Mutating a nanobody against a winged helix-turn-helix regulator

The target was a winged helix-turn-helix transcriptional regulator from Methanobrevibacter.

Target sequence: MEEKLNKDEIWDLIGFIKISQTRYNTLKALEKDFLMPSEISRRTGIRTSQVSSALQKMKARGLVVCKNEHVRKGRIYMITEKGSMLLDMLDNNI

Starting nanobody sequence: QVQLVETGGGLVQPGGSLRLSCTASGFTFSKFAMTWYRQAPGKQRELVAVINSDGSRTNYTDSVRGRFTISRDNTKNMVYLQMNSLKPEDTAVYYCNVGDDDSWGQGTQVTVSS

Backbone model:
């Protein structure tokens, strides 16, 4: 099911990301790729525990998904369409 | 809306090969990573393979690594799964998917039996 952002949700999500460089960098790393938290950590220089916390918060907002939730290690994350639309908006200075 | 149509399944003997295809529509295909899942009777869907948006990076579950190859053609909005050295344990319905878990096709049945 495609979820379309409304105006109030858009502003809330923009604020949610803007207050945290960690959230932005984590989401940006997933823009065109699938990554494990350790790979995001390596690419961004952010500690893996902070990456994992950001992923959980962004997953709760529908910006990313985990594609293999049942594993203890090697969890793979991807951006959702909502997350991709949000990045497009942020990168185009809205 | 996202639409995913899987084809190419069939009955093969152990050691055989099949190539699965997935036609995708309803989203900007080239922006997103794509996955293959499989589901055997009585079991949960499990991730099999994943490919990033331009096809430059792939990964596989351990049980298929070295035997299966995921690929994509962004000009045709297609993702593929080449399956070689098939084993009875690979018997399942195979599905492709995109970053949202809400949209699934009918899948394509792969049966490996002597």
């Amino acid at each position: 099911m495609e979820e379309k952002l409304n105006k109030d949700e858009i502003w809330d999500l923009i604020g949610f990301i803007k207050i945290s460089q960690t959230r932005y960098n984590t989401l940006k790393a997933l823009e065109k790729d699938f990554l494990m938290p350790s790979e995001i950590s390596r690419r961004t220089g952010i500690r893996t525990s902070q990456v994992s916390s950001a992923l959980q918060k962004m997953k709760a907002r529908g910006l990313v998904v985990c594609k293999n939730e049942h594993v203890r290690k090697g969890r793979i994350y991807m951006i959702t369409e909502k997350g991709s639309m949000l990045l497009d908006m942020l990168d185009n200075n809205i | 809306q996202v639409q995913l149509v899987e084809t190419g399944g069939g009955l093969v003997q152990p050691g055989g090969s099949l190539r699965l295809s997935c036609t995708a529509s309803g989203f900007t295909f080239s922006k997103f990573a794509m996955t293959w899942y499989r589901q055997a009777p009585g079991k949960q869907r499990e991730l099999v393979a994943v490919i990033n948006s331009d096809g430059s990076r792939t990964n596989y579950t351990d049980s298929v690594r070295g035997r299966f190859t995921i690929s994509r053609d962004n000009t045709k909005n297609m993702v593929y799964l080449q399956m070689n050295s098939l084993k009875p344990e690979d018997t399942a319905v195979y599905y492709c998917n995109v970053g949202d878990d809400d949209s699934w096709g009918q899948g394509t049945q792969v049966t490996v039996s002597s």

Every structure and every effect on binding described here was predicted by computer, not measured.

The first design put K31Q and V50A into the starting nanobody, which served as the parent, meaning the best design so far. Lys31 in CDR1 had formed a salt bridge with target Asp88 and a hydrogen bond with target Ser84, while Val50 in CDR2 had rested against target Phe34. Predicted affinity was far lower. No reliable bound arrangement emerged, perhaps because neutral glutamine cannot form a salt bridge, although the two mutations were not separated.

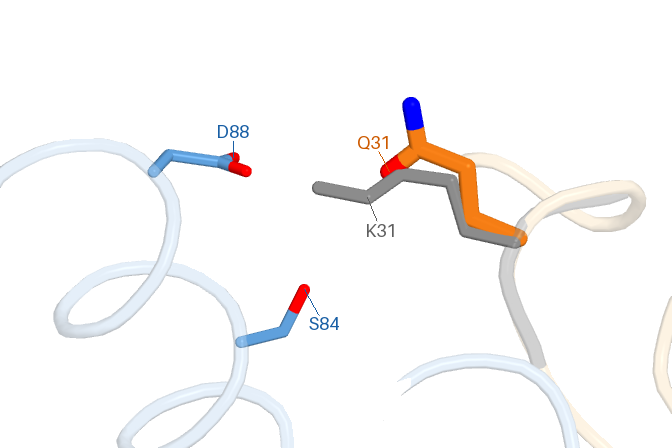
K31Q is overlaid on the parent's pose near target Ser84 and Asp88, with the old side chain in gray, the new one in orange and target residues in blue. Each close-up shows one of several predicted models, with close polar atoms joined by dashes; the text follows the consensus of the predictions, so the two can differ.

The next design paired K31T with N52M. Lys31 had reached target Ser84 and Asp88, and Asn52 in CDR2 had lain against Asp33 and Phe34 in a target loop. The modelled interaction became much weaker, and the nanobody could not be placed with confidence. Losing the positive charge was again a possible cause, as was fitting the longer methionine beside the loop.

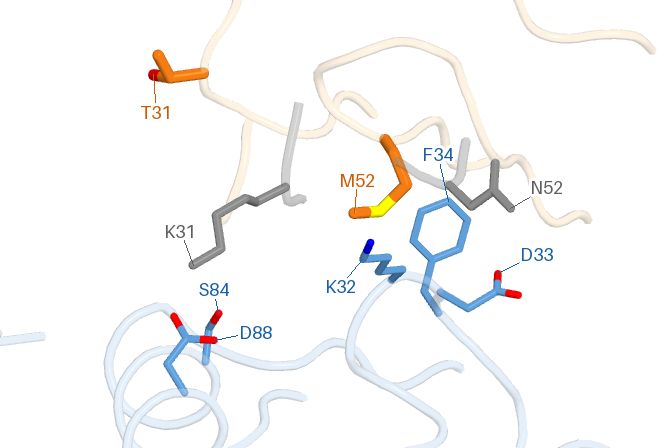
N52M and K31T are shown with target Asp33, Phe34, Ser84 and Asp88.

A33L and D102Y followed. Ala33 in CDR1 had touched Met78 on a target strand, whereas Asp102 in CDR3 had no consistent partner. The calculation strongly disfavored the pair and left the binding geometry uncertain. Leucine may have been too large for a space that had held a methyl group.

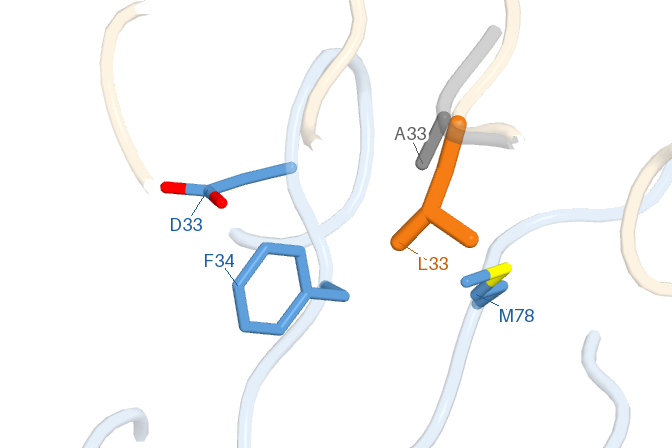
A33L is overlaid on the parent's pose beside target Asp33, Phe34 and Met78.

Another design combined F32R and R57I. Phe32 in CDR1 had nestled against target Ile79, Glu81 and Ser84. Arg57 in CDR2 had formed salt bridges with target Asp33 and Glu39 and a hydrogen bond to the backbone of target Phe34, though it lay near the target's positive Arg43. The predicted effect was strongly negative. With no dependable complex to inspect, the likely explanation was the loss of aromatic packing, of the arginine's polar network, or of both.

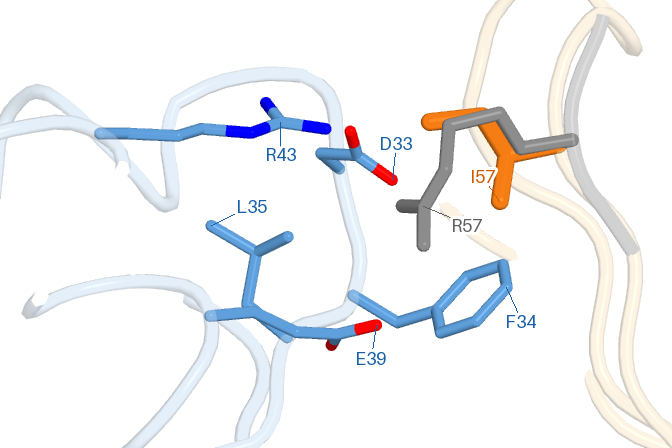
R57I is overlaid on the parent's pose among target Asp33, Phe34, Glu39 and Arg43.

F32H was then tried with S53A. Phe32 had covered target Ile79, Glu81 and Ser84, and Ser53 in CDR2 had hydrogen-bonded to the backbone of target Lys32 through both its own backbone and its hydroxyl. Predicted affinity was much lower, and no clear binding mode appeared. Histidine is aromatic, but it is smaller and more polar than phenylalanine and may have packed less well.

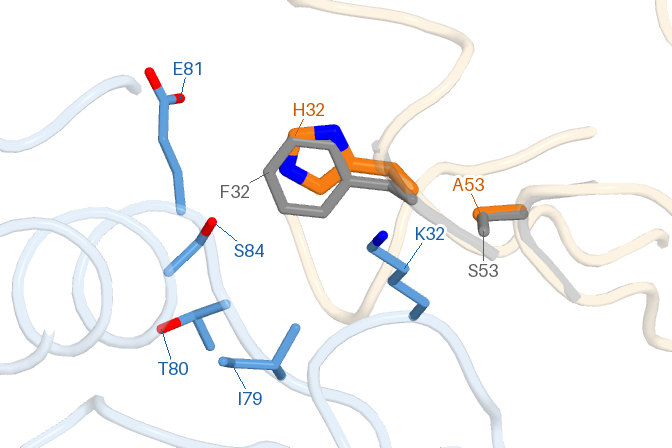
F32H and S53A are overlaid on the parent's pose with target Lys32, Ile79, Glu81 and Ser84.

K31A, F32L and A33M changed a continuous stretch of CDR1, which had contacted target Met78, Ile79, Glu81, Ser84 and Asp88. The modelled interaction got far weaker, with no trustworthy placement of the nanobody. Removing a charge and a ring while enlarging their small neighbor plausibly spoiled the fit of the loop.

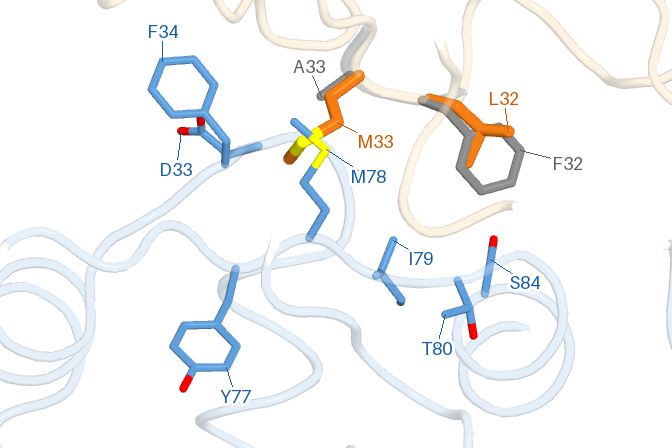
A33M and F32L are overlaid on the parent's pose near target Phe34, Met78, Ile79 and Ser84.

The next design carried V50D, N59S and D102E. Val50 and Asn59 in CDR2 had both leaned on target Phe34, and Asp102 had made no lasting contact. This combination was heavily disfavored by the calculation. Its contacts could not be established, but burying an aspartate beside a hydrophobic ring was a likely cost, since a charge gives up favorable interactions with water when buried.

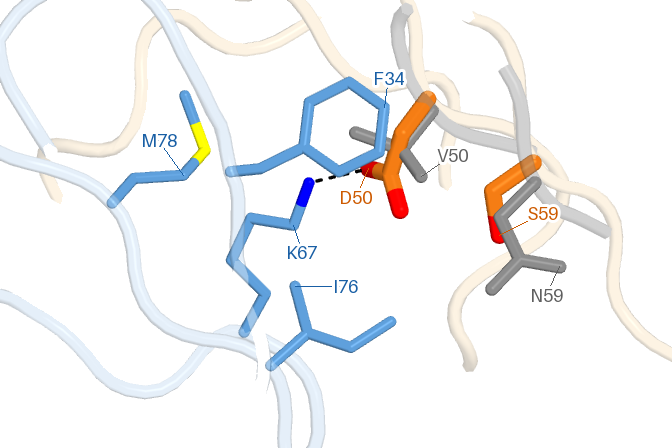
V50D and N59S are shown with target Phe34, Lys67, Ile76 and Met78.

V50Y and S53R altered the residues that had met target Phe34 and Lys32, respectively. The predicted effect was large and negative, and the nanobody's position was unresolved. Tyrosine may have crowded the interface, and arginine may have been repelled by the target lysine.

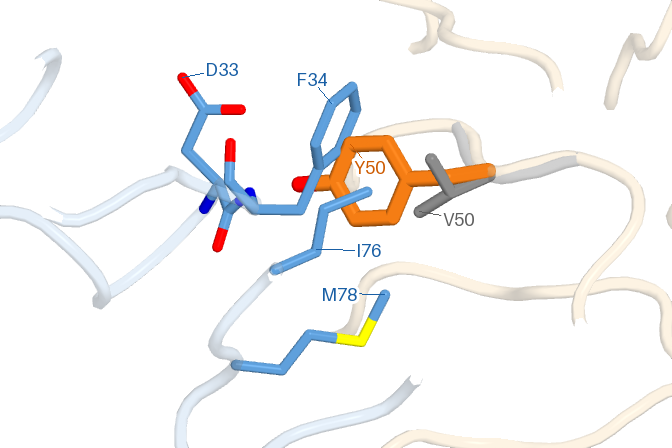
V50Y is overlaid on the parent's pose beside target Phe34, Ile76 and Met78.

R57M came with D101E. Arg57 had paired with target Asp33 and Glu39, and Asp101 in CDR3 had formed a salt bridge with target Lys67. Predicted affinity was far lower, with no convincing complex. Glutamate preserved a charge whereas methionine removed one, which made R57M the likelier cause, though it was not tested alone.

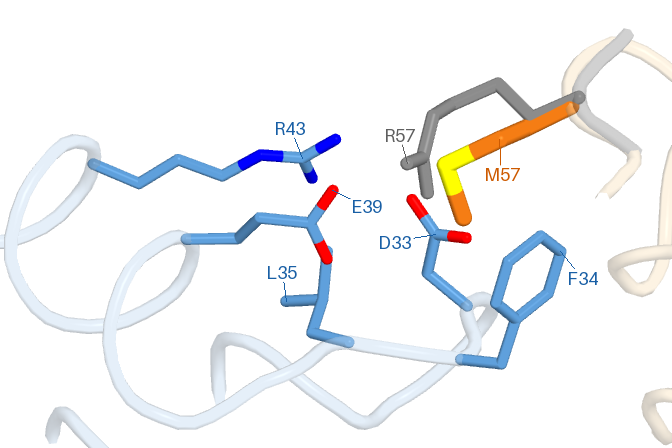
R57M is overlaid on the parent's pose among target Asp33, Phe34, Glu39 and Arg43.

K31R was then combined with V50A. Lys31 had bonded to target Ser84 and Asp88, and Val50 had touched target Phe34. The modelled interaction got stronger, and this design became the parent. Arg31 kept the salt bridge to target Asp88 without the hydrogen bond to Ser84, Ala50 still met target Phe34, and the nanobody's framework Leu47 gained contact with target Ile76. This design differed from the first only in having arginine instead of glutamine at position 31, which suggested that the positive charge mattered. Which mutation produced the gain over the start remained unknown.

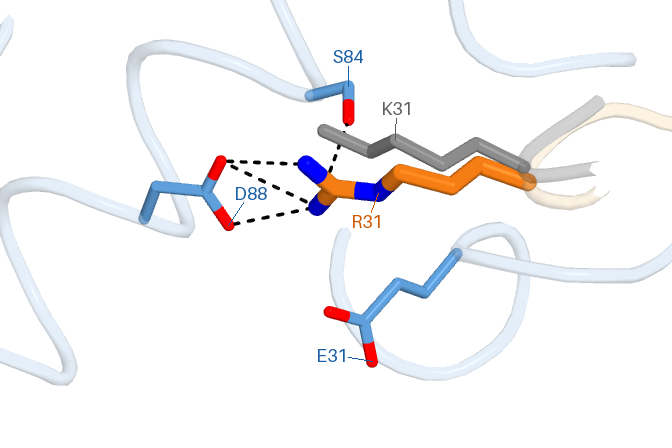
K31R is shown with target Glu31, Ser84 and Asp88.

F27Q, A50I and G99S were made in this new parent. Phe27 in CDR1 had no regular partner, Ala50 had touched target Phe34, and Gly99 in CDR3 had grazed target Val65, Lys67, Met78, Ile79 and Thr80. The calculation strongly disfavored the design. Ile50 reached target Ile76 and Met78 as well as Phe34, but nanobody Leu47 lost its contact with Ile76. Ser99 made only glancing contacts, Gln27 made no stable ones, and nanobody Asp100 no longer lay near the like-charged target Glu81. These shifts did not clearly explain so large a drop, although crowding or an altered loop shape might have contributed.

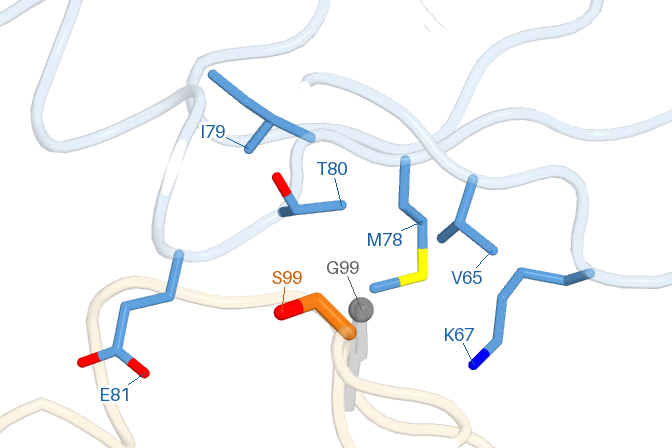
G99S is shown with target Val65, Lys67, Met78, Ile79, Thr80 and Glu81.

The next design introduced F32D and G99D. Phe32 had lain against target Ile79, Glu81 and Ser84, and Gly99 had skimmed the neighboring target strands. Predicted affinity was much lower, and the bound geometry was unreliable. Acidic side chains probably suited neither the hydrophobic strand residues nor the negative charge of target Glu81.

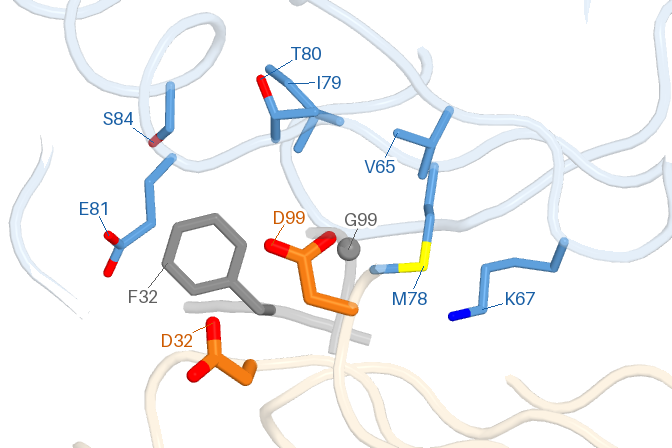
G99D and F32D are shown with target Val65, Lys67, Met78, Ile79, Glu81 and Ser84.

G26W, R31Y and R57Y added aromatic rings. Gly26 in CDR1 had brushed target Met1, Arg31 had paired with target Asp88, and Arg57 with target Asp33 and Glu39. The modelled interaction became far weaker, leaving no well-defined complex. Tyrosine can donate a hydrogen bond but has no positive charge, so the loss of salt bridges at both acidic sites was a reasonable explanation.

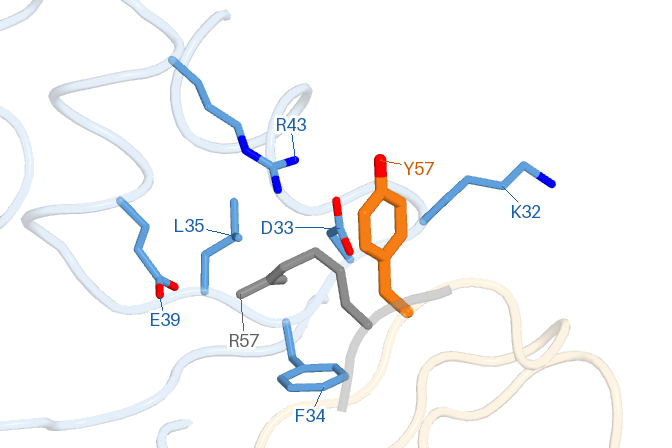
R57Y is shown with target Asp33, Phe34, Glu39 and Arg43.

N59S and D102K came next. Asn59 had rested on target Phe34, and Asp102 had no persistent contact. The predicted effect was positive, and both mutations joined the parent. Ser59 still touched target Phe34, Lys102 came lightly against target Glu3, and nanobody Asp100 was no longer close to target Glu81. Making the acidic CDR3 less negative may have eased repulsion from the target, although the contribution of N59S was not isolated. Serine was evidently acceptable at position 59, which cast more suspicion on V50D in the earlier combination.

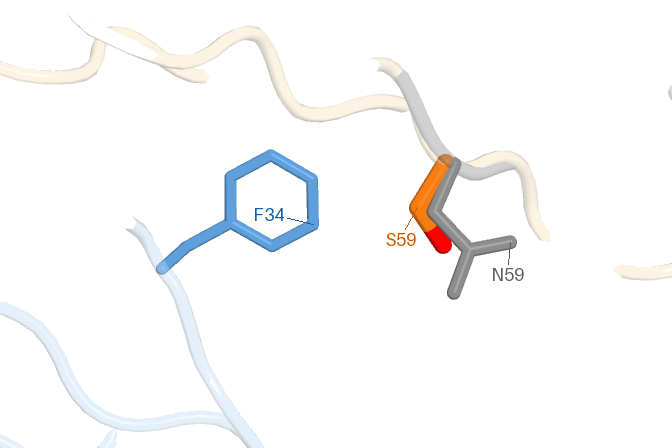
N59S is shown beside target Phe34.

S53A, D101L and S103N were then made together. Ser53 had hydrogen-bonded to target Lys32, and Asp101 had paired with target Lys67. Ser103 in CDR3, which originally bonded to the backbone of target Met1, had no stable contact in this parent. Predicted affinity was higher, and all three mutations were carried forward. Ala53 lost the hydroxyl's hydrogen bond but kept the backbone bond and the packing with target Lys32, while Asn103 found no regular partner. Leu101 lay against target Val65 and Lys67, and that lysine now bonded to the nanobody backbone at Gly99 instead of Val98. Hydrophobic contact with the valine and the lysine's carbon chain may have outweighed the lost salt bridge. The tolerance of Ala53 also suggested that F32H had been the costly half of that earlier pair.

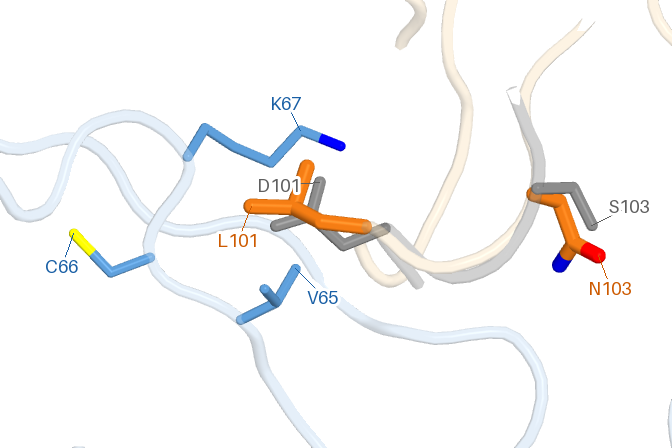
D101L and S103N are shown with target Val65, Cys66 and Lys67.

Another design combined A33K, T35N and A53V. Ala33 had touched target Met78, Thr35 in CDR1 had met target Lys67 and Met78, and Ala53 had sat against target Lys32. The calculation strongly disfavored it and gave no credible bound arrangement, so the parent was retained. A long, charged lysine probably fitted poorly against the target methionine, though the other mutations could also have contributed.

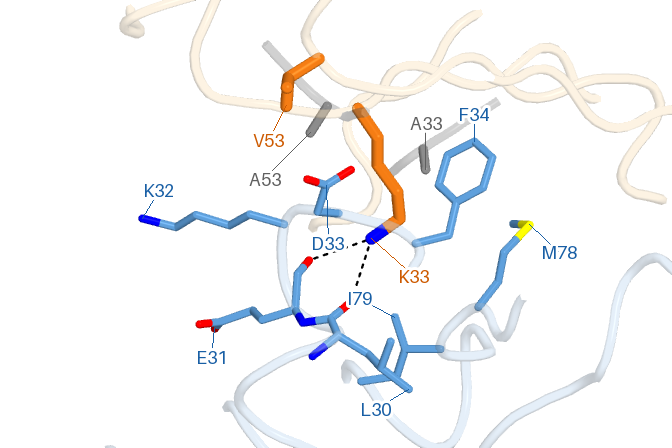
A33K and A53V are shown with target Lys32, Asp33, Phe34 and Met78.

The best design overall carried K31R, V50A, S53A, N59S, D101L, D102K and S103N. Its predicted affinity was far higher than that of the starting nanobody, and its interface was modelled with confidence, although nanobody Asp100 again lay near target Glu81.

Best design sequence: QVQLVETGGGLVQPGGSLRLSCTASGFTFSRFAMTWYRQAPGKQRELVAAINADGSRTSYTDSVRGRFTISRDNTKNMVYLQMNSLKPEDTAVYYCNVGDLKNWGQGTQVTVSS

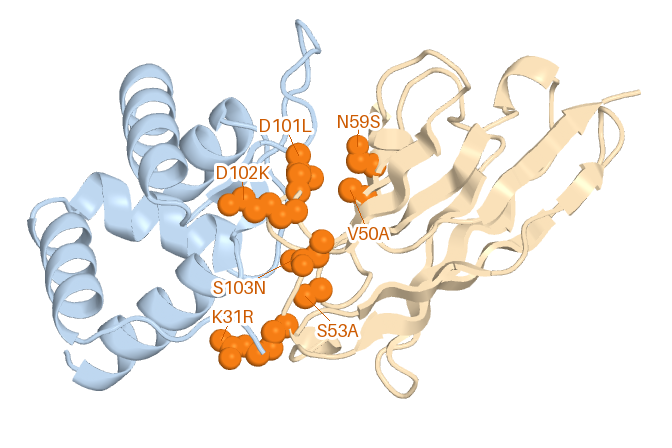
The whole complex is shown with the target in pale blue, the nanobody in pale orange and the side chains that differ from the start as orange spheres.

Against this target, the predictions favored a binder with positive charges facing the acidic sites: Arg31 toward target Asp88, and Arg57 toward target Asp33 and Glu39. They favored Phe32 against target Ile79, Glu81 and Ser84, small Ala33 and Thr35 against target Met78, and compact residues at 50, 52, 53 and 59 around the target loop from Lys32 to Phe34. Target Lys67 was held by hydrogen bonds from the binder's Tyr37, Asn97 and CDR3 backbone. Nearby, the calculation preferred a less acidic CDR3, with hydrophobic leucine at 101 and lysine at 102.

The predictions disfavored designs that removed the charge at binder position 31 or 57, replaced Phe32, enlarged Ala33 or Gly99, or put a bulky or acidic side chain at 50. Because the mutations always came in groups, these position-by-position preferences remained inferences.